The target, a bacterial Hpt domain-containing protein, had the sequence: MKLQELADRIGLDIQELQEMLEIFLSSGGEDLARLEAAIAAGDAQRAHEASHSLKGSAGSLGLDRIFELAKAIDDKDRQGILDGLDAMVRELRAEYDALVAALRQIDPR

The starting design, an 83-residue minibinder, had the sequence: DRALRKLRRLAEFIERLEDEEKRRRLKRIFLIFYGLFSGKIPRPGGTDPRAIEYMLRRLRKLFKRILRDDPEDEEEFLRFFAQ

Structure prediction before any mutation:
Amino acid sequence: MKLQELADRIGLDIQELQEMLEIFLSSGGEDLARLEAAIAAGDAQRAHEASHSLKGSAGSLGLDRIFELAKAIDDKDRQGILDGLDAMVRELRAEYDALVAALRQIDPR
Amino acid sequence: DRALRKLRRLAEFIERLEDEEKRRRLKRIFLIFYGLFSGKIPRPGGTDPRAIEYMLRRLRKLFKRILRDDPEDEEEFLRFFAQ
């Protein structure tokens, strides 16, 4: 996703978006790591805690693809259903990493 | 919670601003921030205080940037938020 388009959509200038994204990437990275660990351990409660937090954070910034993945994962893990989540979490990690790369491409000021 | 008290006071500060456009812009930033913040609070077992402080530092940077063209408002904000 192009960051300028996201900024325009949610009503922020690019610097404001950068600051909000720095917050999201820090907190969301912890959530994503916890989600990955929970799925590997088969721990549905910890998976739910992490996916719920990540869904809320992504939704606040209009990060639609990350939100949709987090929501789909959250819908399953809160019911104790972990089958098939490994692939979905890998896709979520890829989207998170792409966002990190996009933020790093913005000219530092 | 100290962070929640700061956010409540910050909302009150925003509502006191006379500049309607600045007030609207800061409200939008505040609401997005609150959405990010609320994913961390309230939590059983407590939220990492360092994560909360990081979030608040970034918010301060944004408010300072927007308020800097009115030194009186900026000064009031900085005194309030530093505590």

The largely helical target site had a hydrophobic centre (Leu12, Met20, Ile23, Phe24, Leu61), bordered by an acidic edge (Asp13, Glu16, Glu19, Glu22) and a stretch of small residues (Ser53, Gly56, Ser57). The binder faced it with helices 2 and 3. All structures and binding changes described here were computed, not measured. Each candidate was compared with the best design so far, termed the template.

## Candidate 1

Arg25→Gln, Arg28→Ala and Leu36→Gly, all in helix 2, produced a large predicted loss. No reliable complex was obtained. Binder Leu36 had rested on the hydrophobic centre and Arg25 had paired with target Asp13 and Glu16, so both packing and charge attraction probably suffered.

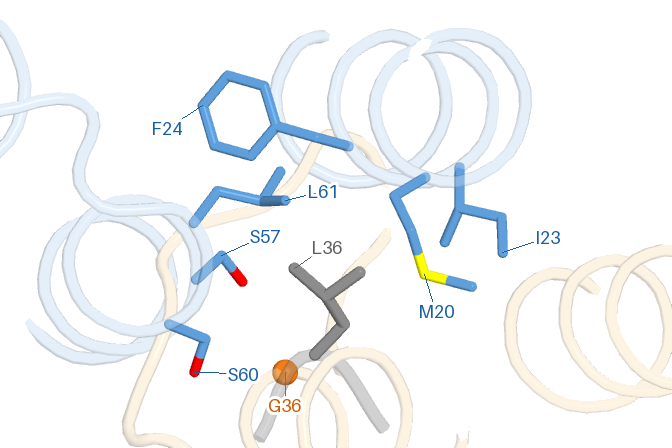
Leu36→Gly is overlaid on the template pose near target Ile23, Phe24 and Leu61, with the old residue gray, the new orange and the target blue. Throughout, dashed lines are the polar contacts of just the one model drawn; the text goes by what most predictions agree on, which may be fewer bonds.

## Candidate 2

Phe33→Arg and Leu36→Asp in helix 2, with Arg58→Gln in helix 3, were strongly disfavored by the calculation. The binding geometry was uncertain, but charges replaced two side chains that had covered target Ile23, where burying them would be costly. Glutamine also lacked the charge for Arg58's salt bridge to target Glu19.

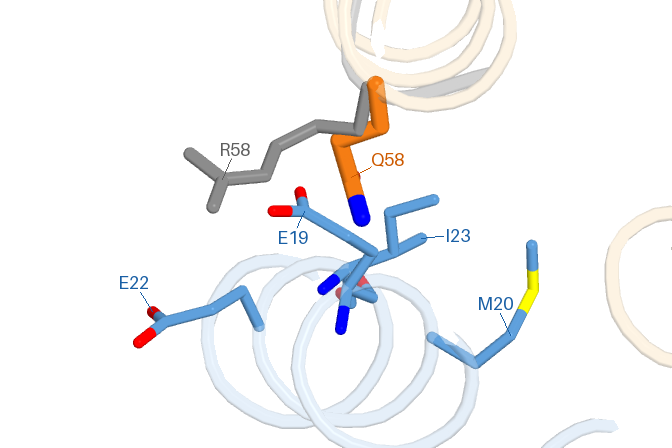
Arg58→Gln is overlaid on the template pose near target Glu19, Glu22 and Ile23.

## Candidate 3

With Leu36→Phe, Arg58→Asp and Lys61→Leu, predicted affinity was far lower. The binder could not be placed reliably. Both helix 3 partners of target Glu19 were gone, and aspartate probably repelled that acid, so the phenylalanine could not be judged separately.

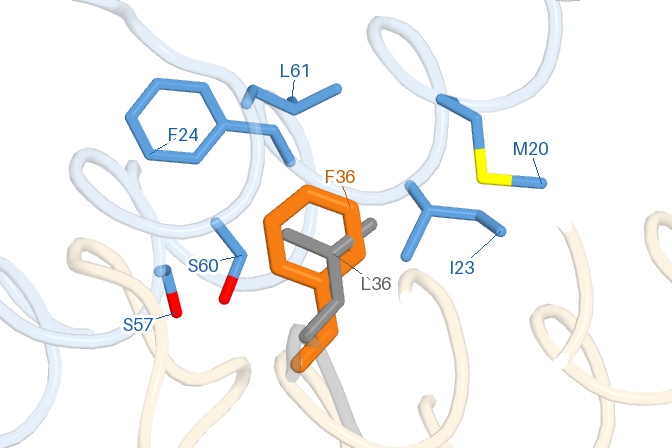
Leu36→Phe is overlaid on the template pose near target Ile23, Phe24 and Leu61.

## Candidate 4

Gly39→Ala in helix 2, Pro44→Gly in a loop and Ala51→Phe in helix 3 gave a predicted gain and became the template. Ala39 kept the backbone hydrogen bond to target Ser53 and added packing against Gly56 and Ser57. Phe51 newly reached target Ser27, while position 44 remained unengaged. The extra packing plausibly outweighed a lost salt bridge between binder Lys40 and target Glu30.

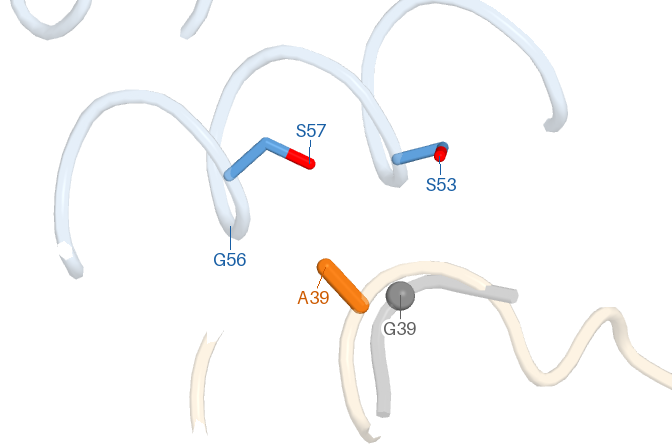
Gly39→Ala is shown with target Ser53, Gly56 and Ser57.

## Candidate 5

Arg28→Ala, Ile32→Val and Lys61→Met were predicted to impair binding. In helix 2, the shorter valine retained target Met20 and Leu61 but no longer reached Leu12. Neutral Met61 gave up the salt bridge to target Glu19. Arg28 had only grazed the target and probably mattered less.

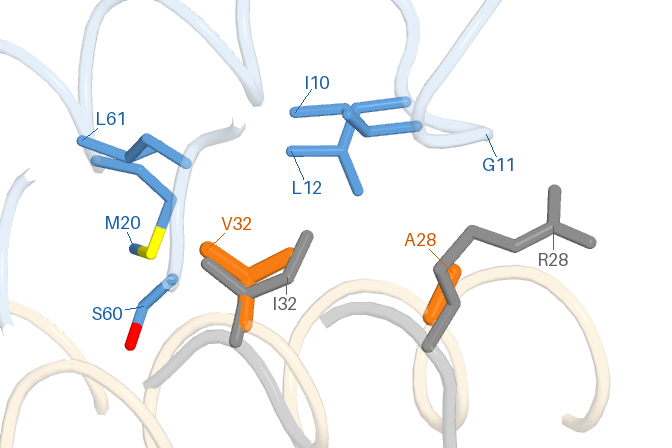
Ile32→Val and Arg28→Ala are shown with target Gly11, Leu12, Met20 and Leu61.

## Candidate 6

The predicted effect of Ala39→Asp, Leu62→Tyr and Arg65→Gly was strongly negative. No dependable pose emerged. Glycine removed helix 3's links to target Asp13 and Gln15, while aspartate may have crowded target Gly56, and tyrosine Glu16 and Glu19.

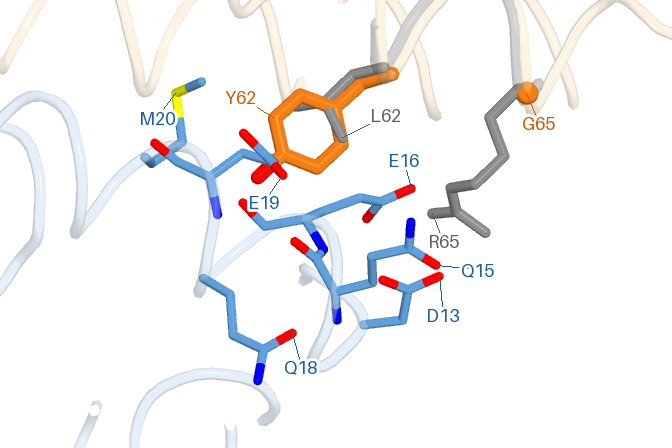
Leu62→Tyr and Arg65→Gly are overlaid on the template pose near target Asp13, Gln15, Glu16 and Glu19.

## Candidate 7

Arg43→Ser in helix 2, Gly45→Ser in the loop and Phe80→Leu in helix 4 were favored by the calculation and carried forward. None of these positions touched the target consistently before or after, so the contacts did not explain the result.

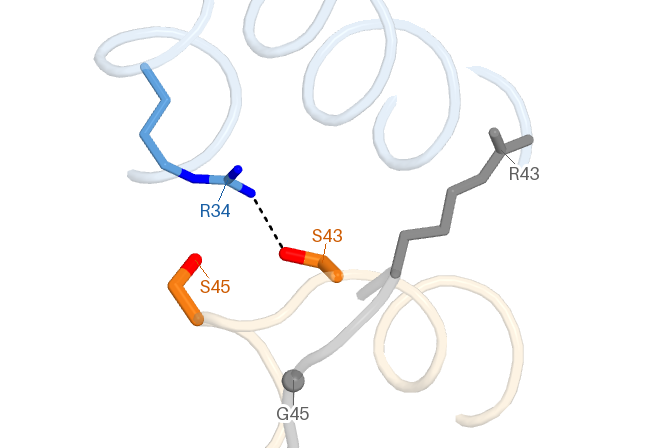
Arg43→Ser and Gly45→Ser are shown with target Arg34, the earlier binder overlaid on the new pose.

## Candidate 8

Arg25→Lys, Ala39→Leu and Tyr54→Leu lowered predicted affinity sharply. Lys25 paired with target Glu16 but no longer with Asp13. Leu39 lost the backbone hydrogen bond to target Ser53, perhaps because its bulk held the helices apart. In helix 3, Leu54 merely brushed target Ser26, where tyrosine had covered both Ile23 and Ser26.

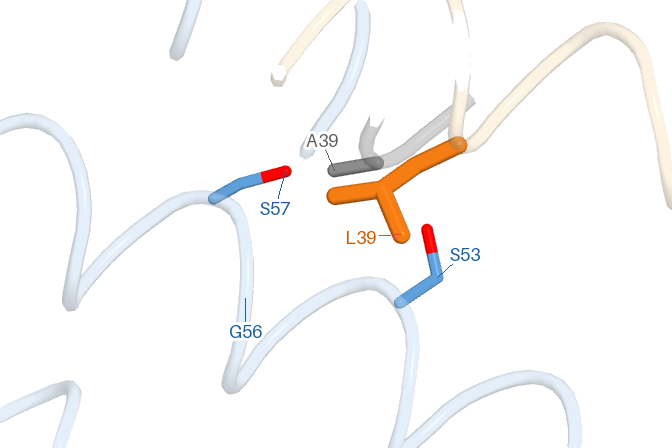
Ala39→Leu is shown with target Ser53, Gly56 and Ser57.

## Candidate 9

Leu7→Ala, Leu36→Met and Lys61→Pro brought a large predicted loss. Met36 gained a backbone hydrogen bond to target Ser57 but lost leucine's packing against Met20, Ile23 and Ser60. Proline removed a salt bridge to target Glu19 and may have distorted helix 3. Position 7, in helix 1, lay outside the interface.

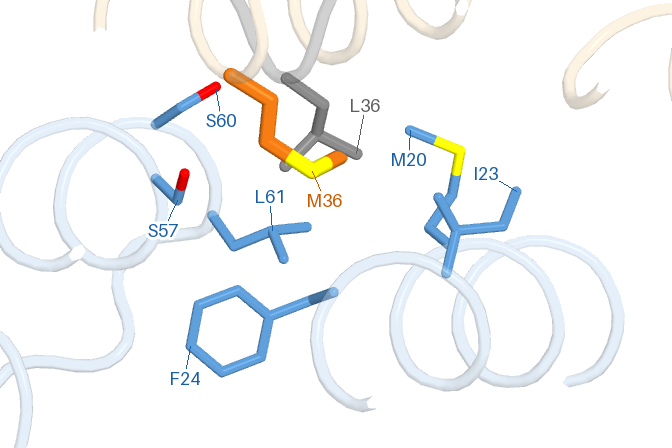
Leu36→Met is shown with target Met20, Ile23, Ser57 and Leu61.

## Candidate 10

Ile32→Leu, Ala39→Asn and Arg58→Tyr were predicted to impair binding severely. Without a trustworthy pose, the causes remained tentative: tyrosine could not form the salt bridge to target Glu19, asparagine was probably too large beside Gly56, and leucine's different branching may have fitted the hydrophobic centre poorly.

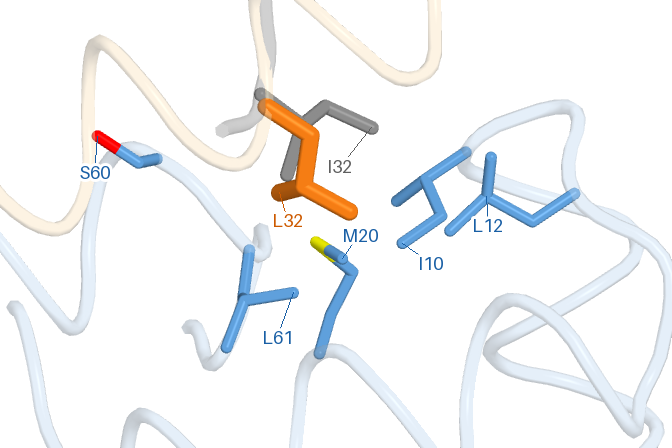
Ile32→Leu is overlaid on the template pose near target Leu12, Met20 and Leu61.

## Candidate 11

For Arg25→Pro, Ala39→Ser and Ser45→Leu, the predicted effect was negative. The small Ser39 preserved alanine's contacts, and Leu45 newly touched target Ser27. Proline was the likeliest cause, since it abolished salt bridges to target Asp13 and Glu16 and generally suits helices poorly.

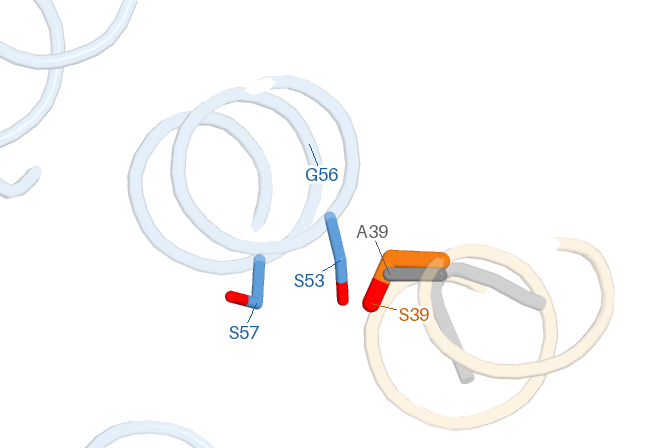
Ala39→Ser is shown with target Ser53, Gly56 and Ser57.

## Candidate 12

Ile32→Pro, Phe51→Val and Arg65→Ser were heavily disfavored by the calculation. The arrangement of the complex was unresolved. Proline probably disrupted helix 2 where isoleucine had met the hydrophobic centre, and serine lacked arginine's reach and charge at the acidic edge.

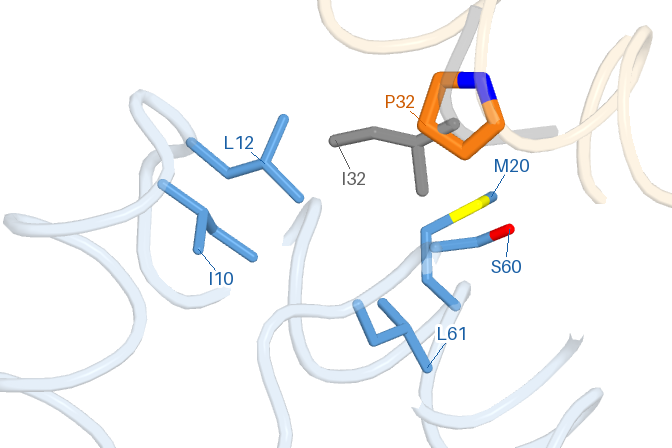
Ile32→Pro is overlaid on the template pose near target Leu12, Met20 and Leu61.

## Candidate 13

Leu36→Met, Phe51→Val and Tyr54→Asp gave lower predicted affinity. Met36 picked up target Phe24 but lost Met20 and Ser60, as it had in candidate 9, suggesting a poorer fit than leucine. Val51 still touched target Ser27, and Asp54 exchanged packing for a hydrogen bond to Ser26. Binder Arg58 also switched its salt bridge from target Glu19 to Glu22.

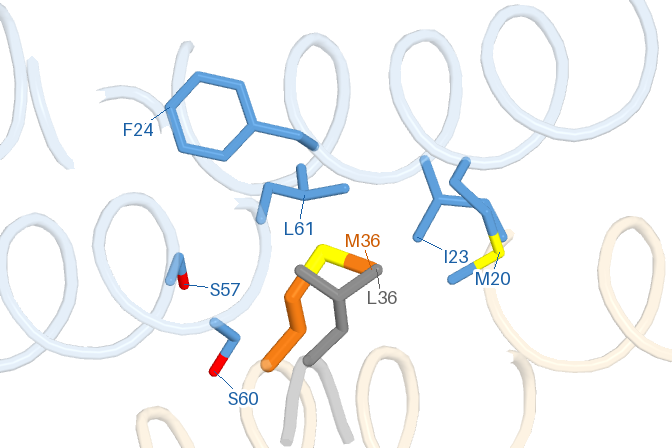
Leu36→Met is shown with target Met20, Ile23, Phe24 and Leu61.

## Candidate 14

Ser43→Asp, Leu62→Ala and Ile66→Tyr led to a large predicted loss. No convincing placement was found. Alanine probably forfeited leucine's packing against target Glu16 and Glu19, while tyrosine added bulk to helix 3 where isoleucine had only skimmed Glu16.

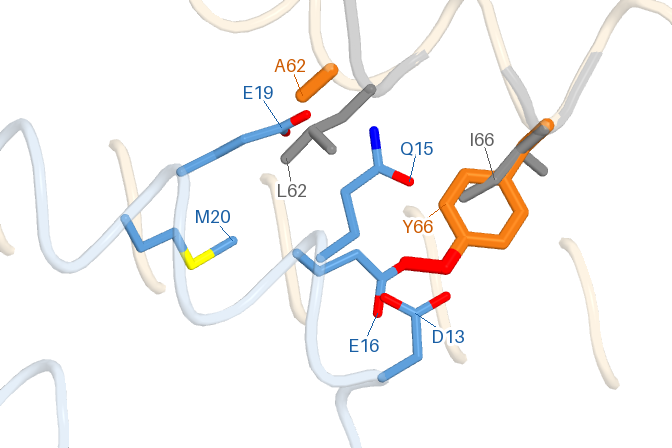
Leu62→Ala and Ile66→Tyr are shown with target Glu16, Glu19 and Met20.

## Candidate 15

After Phe51→Ile, Lys61→Arg and Leu62→Phe, predicted affinity was much lower. Ile51 added contact with target Glu30 and Phe62 with Met20, but Arg61 lost target Glu19 despite retaining a positive charge. Binder Leu36 also lost target Met20, and Arg65 its salt bridge to Asp13, suggesting that new contacts came at the expense of better ones.

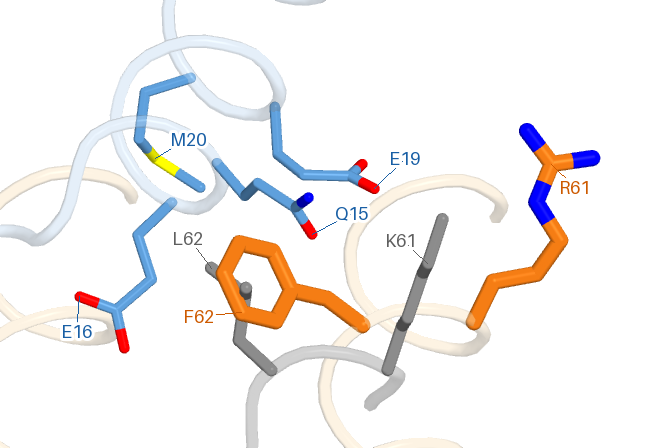
Leu62→Phe and Lys61→Arg are shown with target Glu16, Glu19 and Met20.

## Candidate 16

Ile29→Thr, Arg58→Met and Lys61→Tyr had a strongly negative predicted effect. The pose was unreliable, but as in candidate 3, removing both positive partners of target Glu19 was a plausible cause. Threonine also offered less surface where helix 2 had leaned on target Glu16.

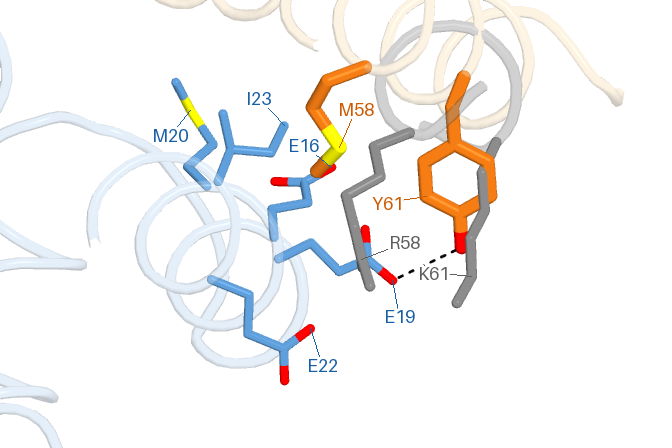
Arg58→Met and Lys61→Tyr are shown with target Glu19, Glu22 and Ile23.

## Candidate 17

Thr47→Asn in the loop, with Tyr54→Glu and Met55→Ala in helix 3, was predicted to improve binding, and all three mutations were retained. Position 47 stayed out of contact, Glu54 gave up tyrosine's packing, and Ala55 still touched target Ile23. Binder Ile29, Leu36 and Phe51 gained contacts with target Met20, Phe24 and Ile23, respectively. Removing bulk may have let these side chains settle onto the hydrophobic centre.

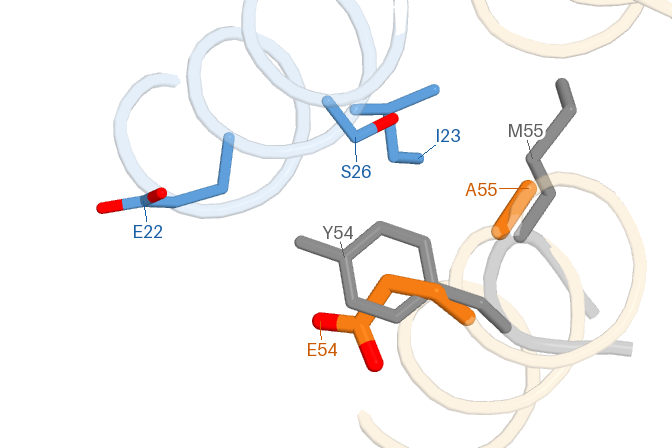
Tyr54→Glu and Met55→Ala are shown with target Glu22, Ile23 and Ser26.

## The resulting design

Candidate 17, which inherited the mutations of candidates 4 and 7, was the best overall, with a large predicted gain over the start. Its sequence was: DRALRKLRRLAEFIERLEDEEKRRRLKRIFLIFYGLFSAKIPSGSGNDPRFIEEALRRLRKLFKRILRDDPEDEEEFLRLFAQ

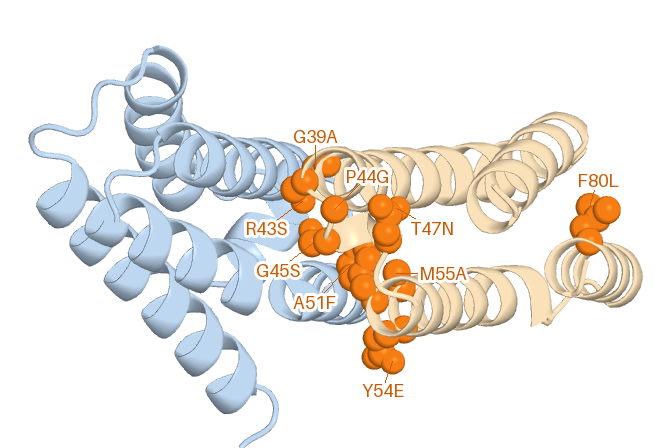
The final complex is shown with the target pale blue, the binder pale orange and side chains differing from the start as orange spheres.

Because mutations were always combined, preferences at single positions remained inferences. The predictions favored a hydrophobic face on helix 2, with Ile29, Ile32, Phe33 and Leu36 over the target's centre, and a small alanine at position 39, whose backbone could reach target Ser53. On helix 3, they favored Phe51 and Ala55 against target Ile23, and a medium-sized Leu62 against Glu16 and Glu19. Positive side chains complemented the target's acids: Arg25 and Arg65 paired with Asp13 and Glu16, Arg58 and Lys61 with Glu19, and Lys40 with Asp31.

The predictions disfavored candidates that removed positive charges facing the acidic edge, shortened, reshaped or charged the central hydrophobic side chains, enlarged position 39, or put proline in an interface helix.